Designing an antibody Fv against a Maricaulis DUF3168 protein

The target was a DUF3168 domain-containing protein from an unclassified Maricaulis, and the sequence used may be just one domain of it. The site lay mainly on β-strands, where arginines were interspersed with acidic residues and exposed hydrophobic side chains. No assay was performed, so every structure and every effect on binding described here was a model's prediction.

Target sequence: MSLPETHVREAITHMLEVSAEARSLFGSPLRLADAPGQRLAFPYLGWGRVQCRDRAAPDLDLIEVRQDLLVWDREDQIHQLTGQLRQILRRGTLPDLSPWVMMSLLPVFTDSFQTRRPQIRRGLIRFRALIASQEDIPT

Starting Fv: VH: EVQLVESGGGLVQPGGSLRLSCAASGFNSNNYDFHWVRQAPGKGLEWLGEIYAKYKATDYADSVKGRFTISADTSKNTAYLQMNSLRAEDTAVYYCARSLPSDEALGLDYWGQGTLVTVSS VL: DIQMTQSPSSLSASVGDRVTITCRASQDISKLLAWYQQKPGKAPKLLIYSASSLQSGVPSRFSGSGSGTDFTLTISSLQPEDFATYYCQQHFDFSYTFGQGTKVEIK

Folding the sequences together gives this model.
Amino acid sequence: MSLPETHVREAITHMLEVSAEARSLFGSPLRLADAPGQRLAFPYLGWGRVQCRDRAAPDLDLIEVRQDLLVWDREDQIHQLTGQLRQILRRGTLPDLSPWVMMSLLPVFTDSFQTRRPQIRRGLIRFRALIASQEDIPT
Amino acid sequence: EVQLVESGGGLVQPGGSLRLSCAASGFNSNNYDFHWVRQAPGKGLEWLGEIYAKYKATDYADSVKGRFTISADTSKNTAYLQMNSLRAEDTAVYYCARSLPSDEALGLDYWGQGTLVTVSS
Amino acid sequence: DIQMTQSPSSLSASVGDRVTITCRASQDISKLLAWYQQKPGKAPKLLIYSASSLQSGVPSRFSGSGSGTDFTLTISSLQPEDFATYYCQQHFDFSYTFGQGTKVEIK
Repeated sequence: MSLPETHVREAITHMLEVSAEARSLFGSPLRLADAPGQRLAFPYLGWGRVQCRDRAAPDLDLIEVRQDLLVWDREDQIHQLTGQLRQILRRGTLPDLSPWVMMSLLPVFTDSFQTRRPQIRRGLIRFRALIASQEDIPT
Repeated sequence: EVQLVESGGGLVQPGGSLRLSCAASGFNSNNYDFHWVRQAPGKGLEWLGEIYAKYKATDYADSVKGRFTISADTSKNTAYLQMNSLRAEDTAVYYCARSLPSDEALGLDYWGQGTLVTVSS
Repeated sequence: DIQMTQSPSSLSASVGDRVTITCRASQDISKLLAWYQQKPGKAPKLLIYSASSLQSGVPSRFSGSGSGTDFTLTISSLQPEDFATYYCQQHFDFSYTFGQGTKVEIK
């Protein structure tokens, strides 16, 4: 049984993998780091902070997941890359990935900042997701 | 114009119950989070909980979890706060406020005028 | 929960003064901080969102700065209508915590 946060990461990954824009920016297969501190060719993506909370609803057991997606680059385009990612994921179709249903996925916050290495920039997009198990969804 | 109007406040004995309403106008409540915030006399602001009206998904501060319930009726463009097992320390002005679910950074952009709840013997 | 500590708790100032209020978070909250103004008997009003962005209709004498843990609200030239209590609030996690408030009074 996958964890709620794993489902959100899989959904975001799928939305990027089917996007020609994302493949143009981050490669095919996507340059997505699997572990903290893993480095790939620039620009690349990584996972940041994740927060989960149960959200009670009358007819559904909902889970809210706030997942950060990080983007790393050596060039002056970090704001543009972060903005392009936000738009790709805003426009994308939410996948149905068993055993969870993605009720919503919203890019809710964007930031960028210089790292300790002055030539390396980090972008951040936070997503707010609401998910439920498929058994809880009315047919 | 955007408005939020709270109602339902009043005097109640300890252990009692009270239901507050937050009537929204000038926007579709279905597209917003609603927050309840209270302020005891002479004190600061305390966040109590929220509802994402579209999914009726709720969350609560630990101080009120189990005693307070937030709900919404999007057909009436109204959010509610059901308060049970009231205590003297629940005496406060109760505000509702809204936020946009798609932008965490925007804060609580509109607030109602507040409704006073007094819990006293 | 993320704790938000405001300084000072109160201050006295004259019309025309530059006023600075600080807010410190117990952990990094990025720029997910709002400032509110509350006048006696009135509801809070949003002044600043995203740490530094001015809400529509708010006079330009108000400004906000900071990121991470340390944030500042500045009133460049205090006006009679600015005597109020000011609150910060974090929106970084699910606790949505307010600071304890800073009361700005007439000297």

Numbering runs sequentially along each chain and follows no antibody scheme. Binder residues are marked VH or VL. Each variant was made from, and compared with, the baseline, meaning the best design up to that point. At first this was the starting Fv.

Variant 1 changed K to R at position 56 of VH and L to D at position 32 of VL. Its interface was predicted to bind far worse, and the baseline stood. VH K56 had rested against target P58, and VL L32 against target F109. The variant had no reliable pose from which to read new contacts. Arginine preserves the charge of lysine, whereas aspartate is a poor partner for a phenyl ring, so the VL mutation was the likelier culprit, although the two were not separated.

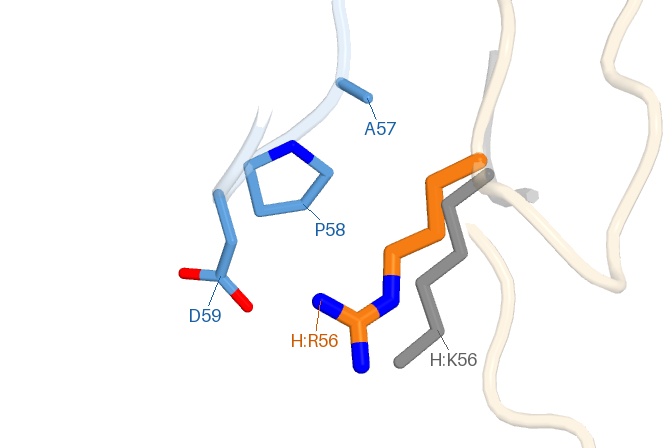
K to R at VH position 56, overlaid on the starting pose near target A57, P58 and D59, with the old side chain gray, the new one orange and target residues blue. The close-ups each come from a single predicted structure, whose polar contacts are dashed; some don't hold up in repeat predictions, and the text doesn't count them.

Variant 2 changed F to L at position 94 and Y to F at position 96, both in VL. The pair was predicted to impair binding severely and was dropped. In CDR-L3, VL F94 had covered target Q51, R53, E64 and R66, while VL Y96 had hydrogen-bonded to R66. The modelled complex became too uncertain to interpret. Leucine lacks a flat face to lay against arginines, and phenylalanine lacks tyrosine's hydroxyl, so either loss could have mattered.

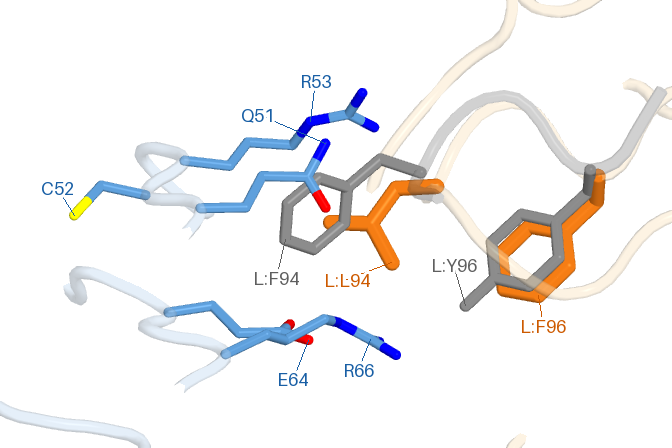
F to L at VL position 94 and Y to F at VL position 96, with target Q51, C52, R53, E64 and R66.

Variant 3 changed L to F at position 32 of VL. It was expected to bind the target far worse, and the baseline was retained. Leucine had packed against target F109, but with phenylalanine the Fv could not be placed with confidence. Aromatic rings often pair well, so this result suggested a space too tight, or of the wrong shape, for the larger side chain.

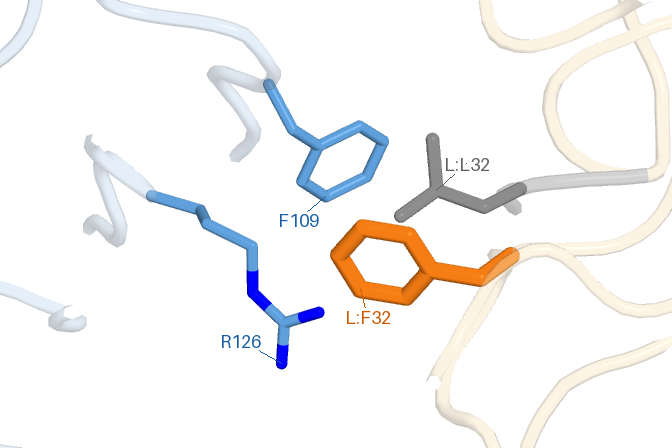
L to F at VL position 32, with target F109 and R126.

Variant 4 changed A to T at position 57 of VH. Carrying this mutation, the binder was predicted to interact far more weakly than the baseline, so alanine stayed. VH A57, in CDR-H2, had lain against target R55 and hydrogen-bonded to it through its own backbone. No dependable pose emerged for threonine. Its β-branched side chain may have crowded an approach that required the main chain to come close.

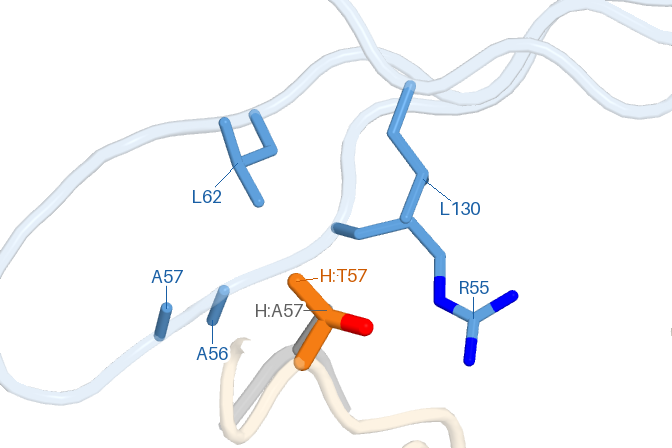
A to T at VH position 57, with target R55, A56, A57, L62 and L130.

Variant 5 changed F to R at position 92 of VL. The predicted outcome for engagement of the target was a large loss, and the mutation was discarded. VL F92 had packed against target R49 and R126, with a backbone hydrogen bond to R126. The variant's binding mode was unresolved. An aromatic ring suits guanidinium neighbours, and exchanging it for another positive charge plausibly introduced repulsion.

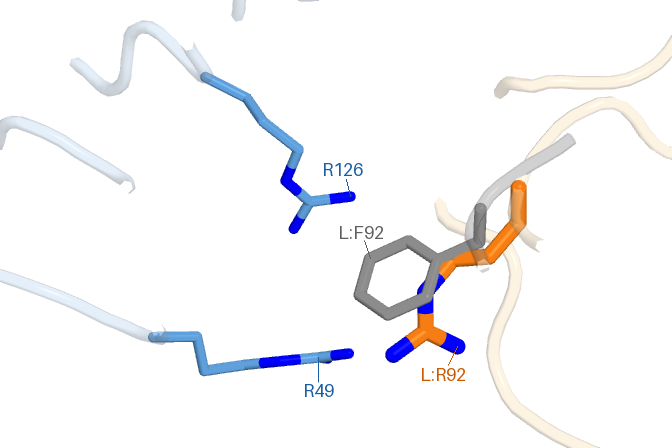
F to R at VL position 92, with target R49 and R126.

Variant 6 changed E to D at position 50 and D to Q at position 103, both in VH. The interface was predicted to bind better, and this became the baseline. VH E50 had packed against target R55 and formed a salt bridge with it. The shorter aspartate bridged to both R53 and R55, while VH position 103 only grazed target V108 before and after. Elsewhere, VL D28 gained a salt bridge to target R49 and VH S102 met L106, but CDR-H2 lost some contact with R55 and S104, and VH E104 drew near the like-charged E64. Fuller pairing with the arginines may have helped, though neither mutation was tested alone.

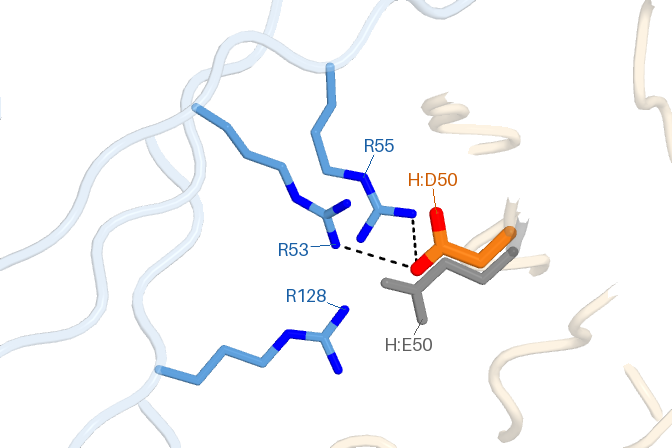
E to D at VH position 50, with target R53, R55 and R128.

Variant 7 changed D to M at position 33 and Y to N at position 55, both in VH. These mutations were computed to weaken binding greatly, and variant 6 remained the baseline. VH D33 had formed a salt bridge with target R128, and VH Y55 had covered M103 and L130. The new contacts could not be established. A small, polar asparagine would be expected to cover that hydrophobic patch poorly, but its effect could not be distinguished from that of methionine.

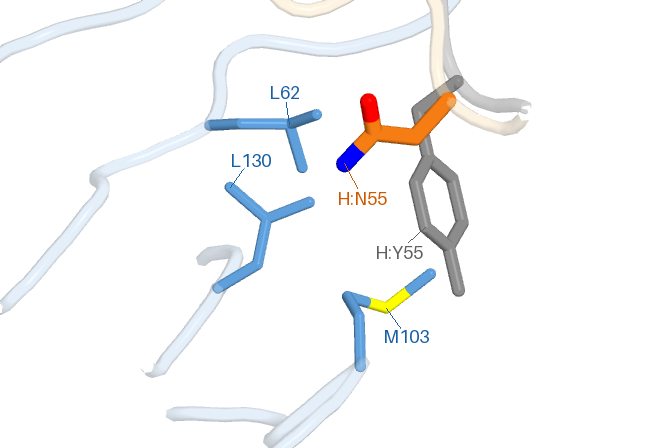
Y to N at VH position 55, overlaid on the baseline pose near target L62, M103 and L130.

Variant 8 changed Y to F at position 55 of VH and F to Q at position 94 of VL. It was predicted to bind worse and was set aside. VH F55 still covered target M103 and L130 and also reached S104. VL Q94 hydrogen-bonded to target E64 and R66 and still touched R53, but gave up the ring's packing on Q51 and C52. The salt bridge from VH D50 to target R53 also disappeared. The added hydrogen bonds apparently did not repay the lost packing, although the VH mutation may have contributed.

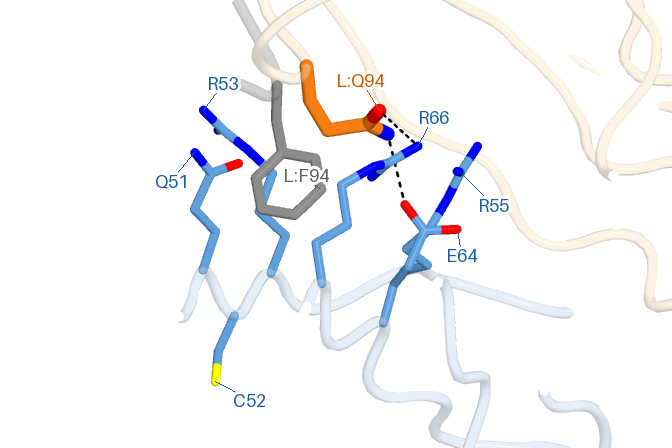
F to Q at VL position 94, with target Q51, C52, R53, R55, E64 and R66.

Variant 9 changed A to G at position 105 of VH. The modelled interaction about matched that of the baseline, which was kept. The alanine, in CDR-H3, had touched target F109, whereas glycine made no lasting contact. That methyl group therefore seemed to contribute little.

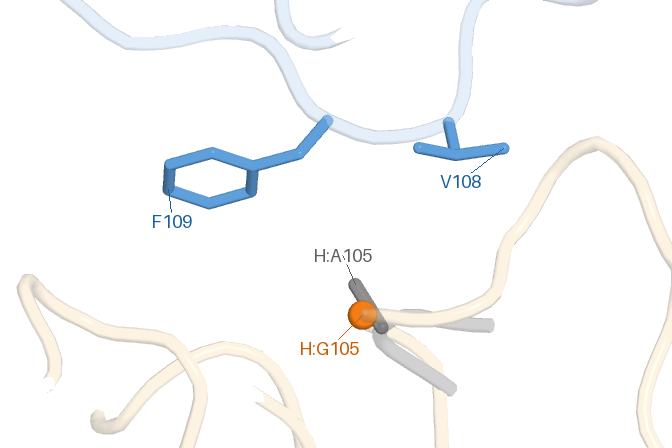
A to G at VH position 105, with target V108 and F109.

Variant 10 changed S to P at position 102 of VH and K to G at position 31 of VL. The computed outcome was a large loss of engagement, and neither mutation was kept. Proline packed against target L106 as serine had. VL K31 had lain against target F109 and D111 and formed a salt bridge with D111, while glycine merely brushed F109. VL S50 gained contact with that ring. Losing lysine's charge and aliphatic stem offered the simplest explanation, but proline could also have strained CDR-H3.

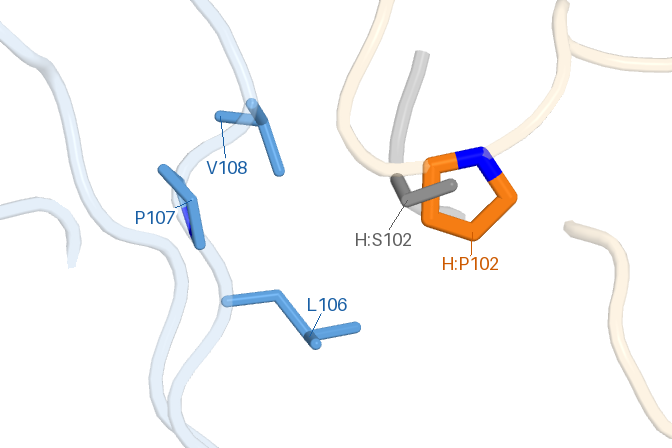
S to P at VH position 102, with target L106, P107 and V108.

Variant 11 changed S to Y at position 30 of VL. Its interface was predicted to bind better, making it the new baseline. Serine had scarcely reached target R49 and F109. Tyrosine packed against R49, D68, F109 and L124 and hydrogen-bonded to R49 and D68, although VH A105 lost its contact with F109. A ring tipped with a hydroxyl appeared well suited to this partly hydrophobic, partly charged surface, and here the gain belonged to a single mutation.

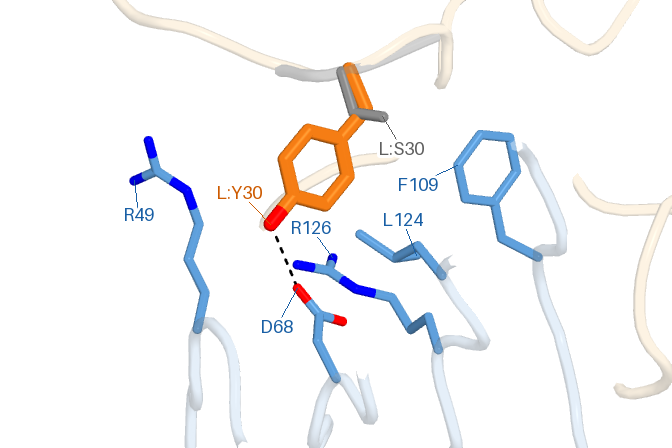
S to Y at VL position 30, with target R49, D68, F109, L124 and R126.

Variant 12 changed D to A at position 33 and Q back to D at position 103, both in VH. The pair made little difference to predicted binding, and variant 11 remained the baseline. Alanine gave up the salt bridge to target R128. In this baseline, VH Q103 had hydrogen-bonded to target R86, T110 and the backbone of P107 and packed against V108, whereas aspartate only skimmed V108. VH Y52 gained contact with target R55 and a hydrogen bond to E64, which may have offset these losses.

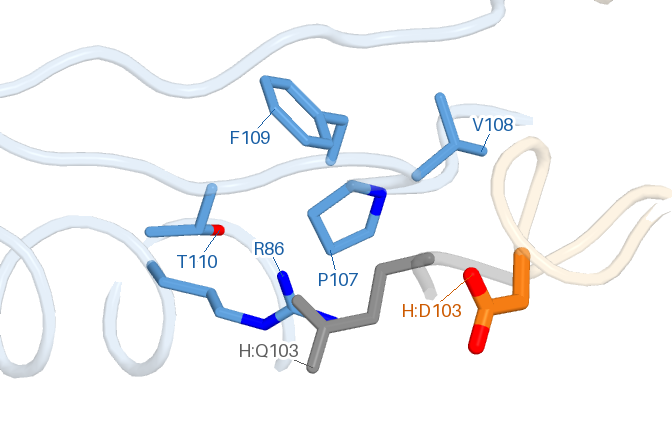
Q to D at VH position 103, with target R86, P107, V108, F109 and T110.

Variant 13 changed D to A at position 33 of VH alone. It was expected to bind about equally, and the baseline did not change. Again the salt bridge to target R128 vanished, and VH Y52 picked up R55 and E64. The bridge thus seemed replaceable. The similar result for variant 12 implied that VH Q103 also added little, at least alongside this alanine.

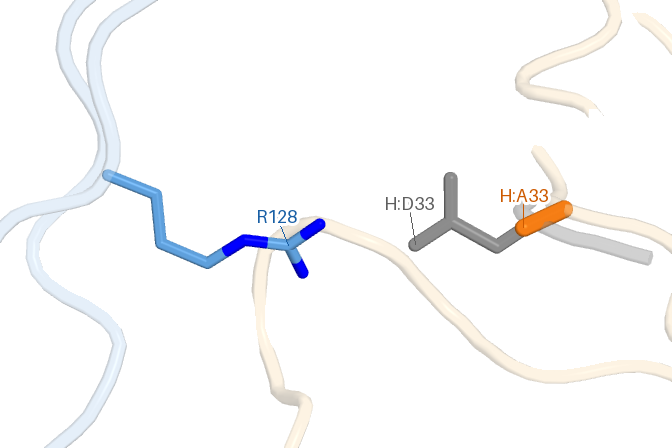
D to A at VH position 33, with target R128.

Variant 14 changed Y to W at position 30 and Y to F at position 96, both in VL. With these mutations, the predicted interaction was far weaker than that of the baseline, and both tyrosines were retained. Tryptophan packed against target D68, F109, L124 and R126 but lost the hydrogen bonds to R49 and D68. VL F96 lost the hydrogen bond to target R66, and VL F92 no longer packed on R126. VH E104 gained a salt bridge to target R86. The missing hydroxyls or tryptophan's bulk could have explained the loss.

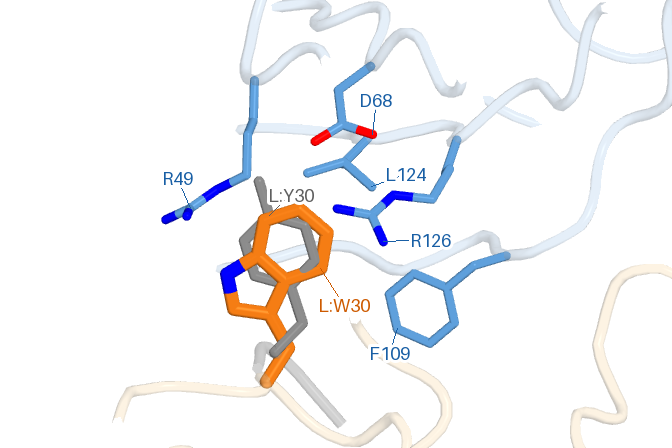
Y to W at VL position 30, with target R49, D68, F109, L124 and R126.

Variant 15 changed Y to V at position 55 of VH and F to Y at position 94 of VL. The predicted result was a large loss, and the baseline held. VH Y55 had covered target M103 and L130 and hydrogen-bonded to the M103 backbone, while VL F94 had spanned Q51 to R53, E64 and R66. The variant yielded no trustworthy pose. Valine may have been too short, or the added hydroxyl may not have fitted.

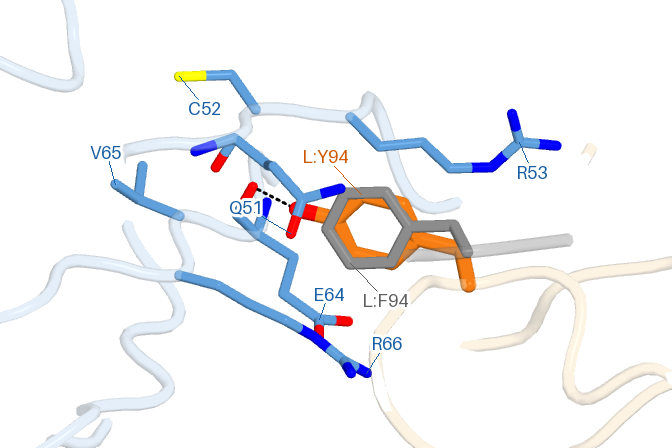
F to Y at VL position 94, with target Q51, C52, R53, E64, V65 and R66.

The best design overall was variant 11, carrying E to D at position 50 and D to Q at position 103 of VH, and S to Y at position 30 of VL. It was predicted to bind far better than the starting Fv, with moderate confidence in the modelled interface.

Final Fv: VH: EVQLVESGGGLVQPGGSLRLSCAASGFNSNNYDFHWVRQAPGKGLEWLGDIYAKYKATDYADSVKGRFTISADTSKNTAYLQMNSLRAEDTAVYYCARSLPSQEALGLDYWGQGTLVTVSS VL: DIQMTQSPSSLSASVGDRVTITCRASQDIYKLLAWYQQKPGKAPKLLIYSASSLQSGVPSRFSGSGSGTDFTLTISSLQPEDFATYYCQQHFDFSYTFGQGTKVEIK

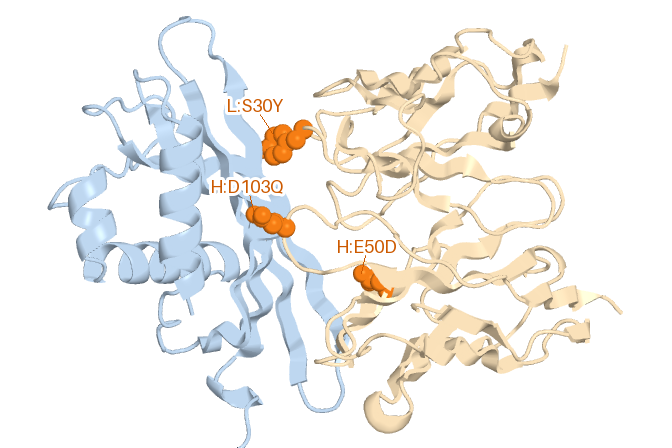
The whole final complex, with the target pale blue, the binder pale orange and side chains that differ from the start as orange spheres.

The predictions favored aromatic rings and acids against this target's arginines. The clearest single-mutation evidence supported VL Y30 between target R49, D68, F109 and L124, VL F92 against R49 and R126, VL L32 beside F109, and a small VH A57 next to R55. Paired mutations, less conclusively, favored VH D50 facing target R53 and R55, an aromatic at VH position 55 over M103 and L130, VL K31 opposite D111, and VL F94 and Y96 around R66. VH positions 33, 103 and 105 appeared more tolerant. The predictions argued against extra bulk at VL position 32 or VH position 57, a positive charge at VL position 92 and, more tentatively, removing the hydroxyls of VL Y30 and Y96.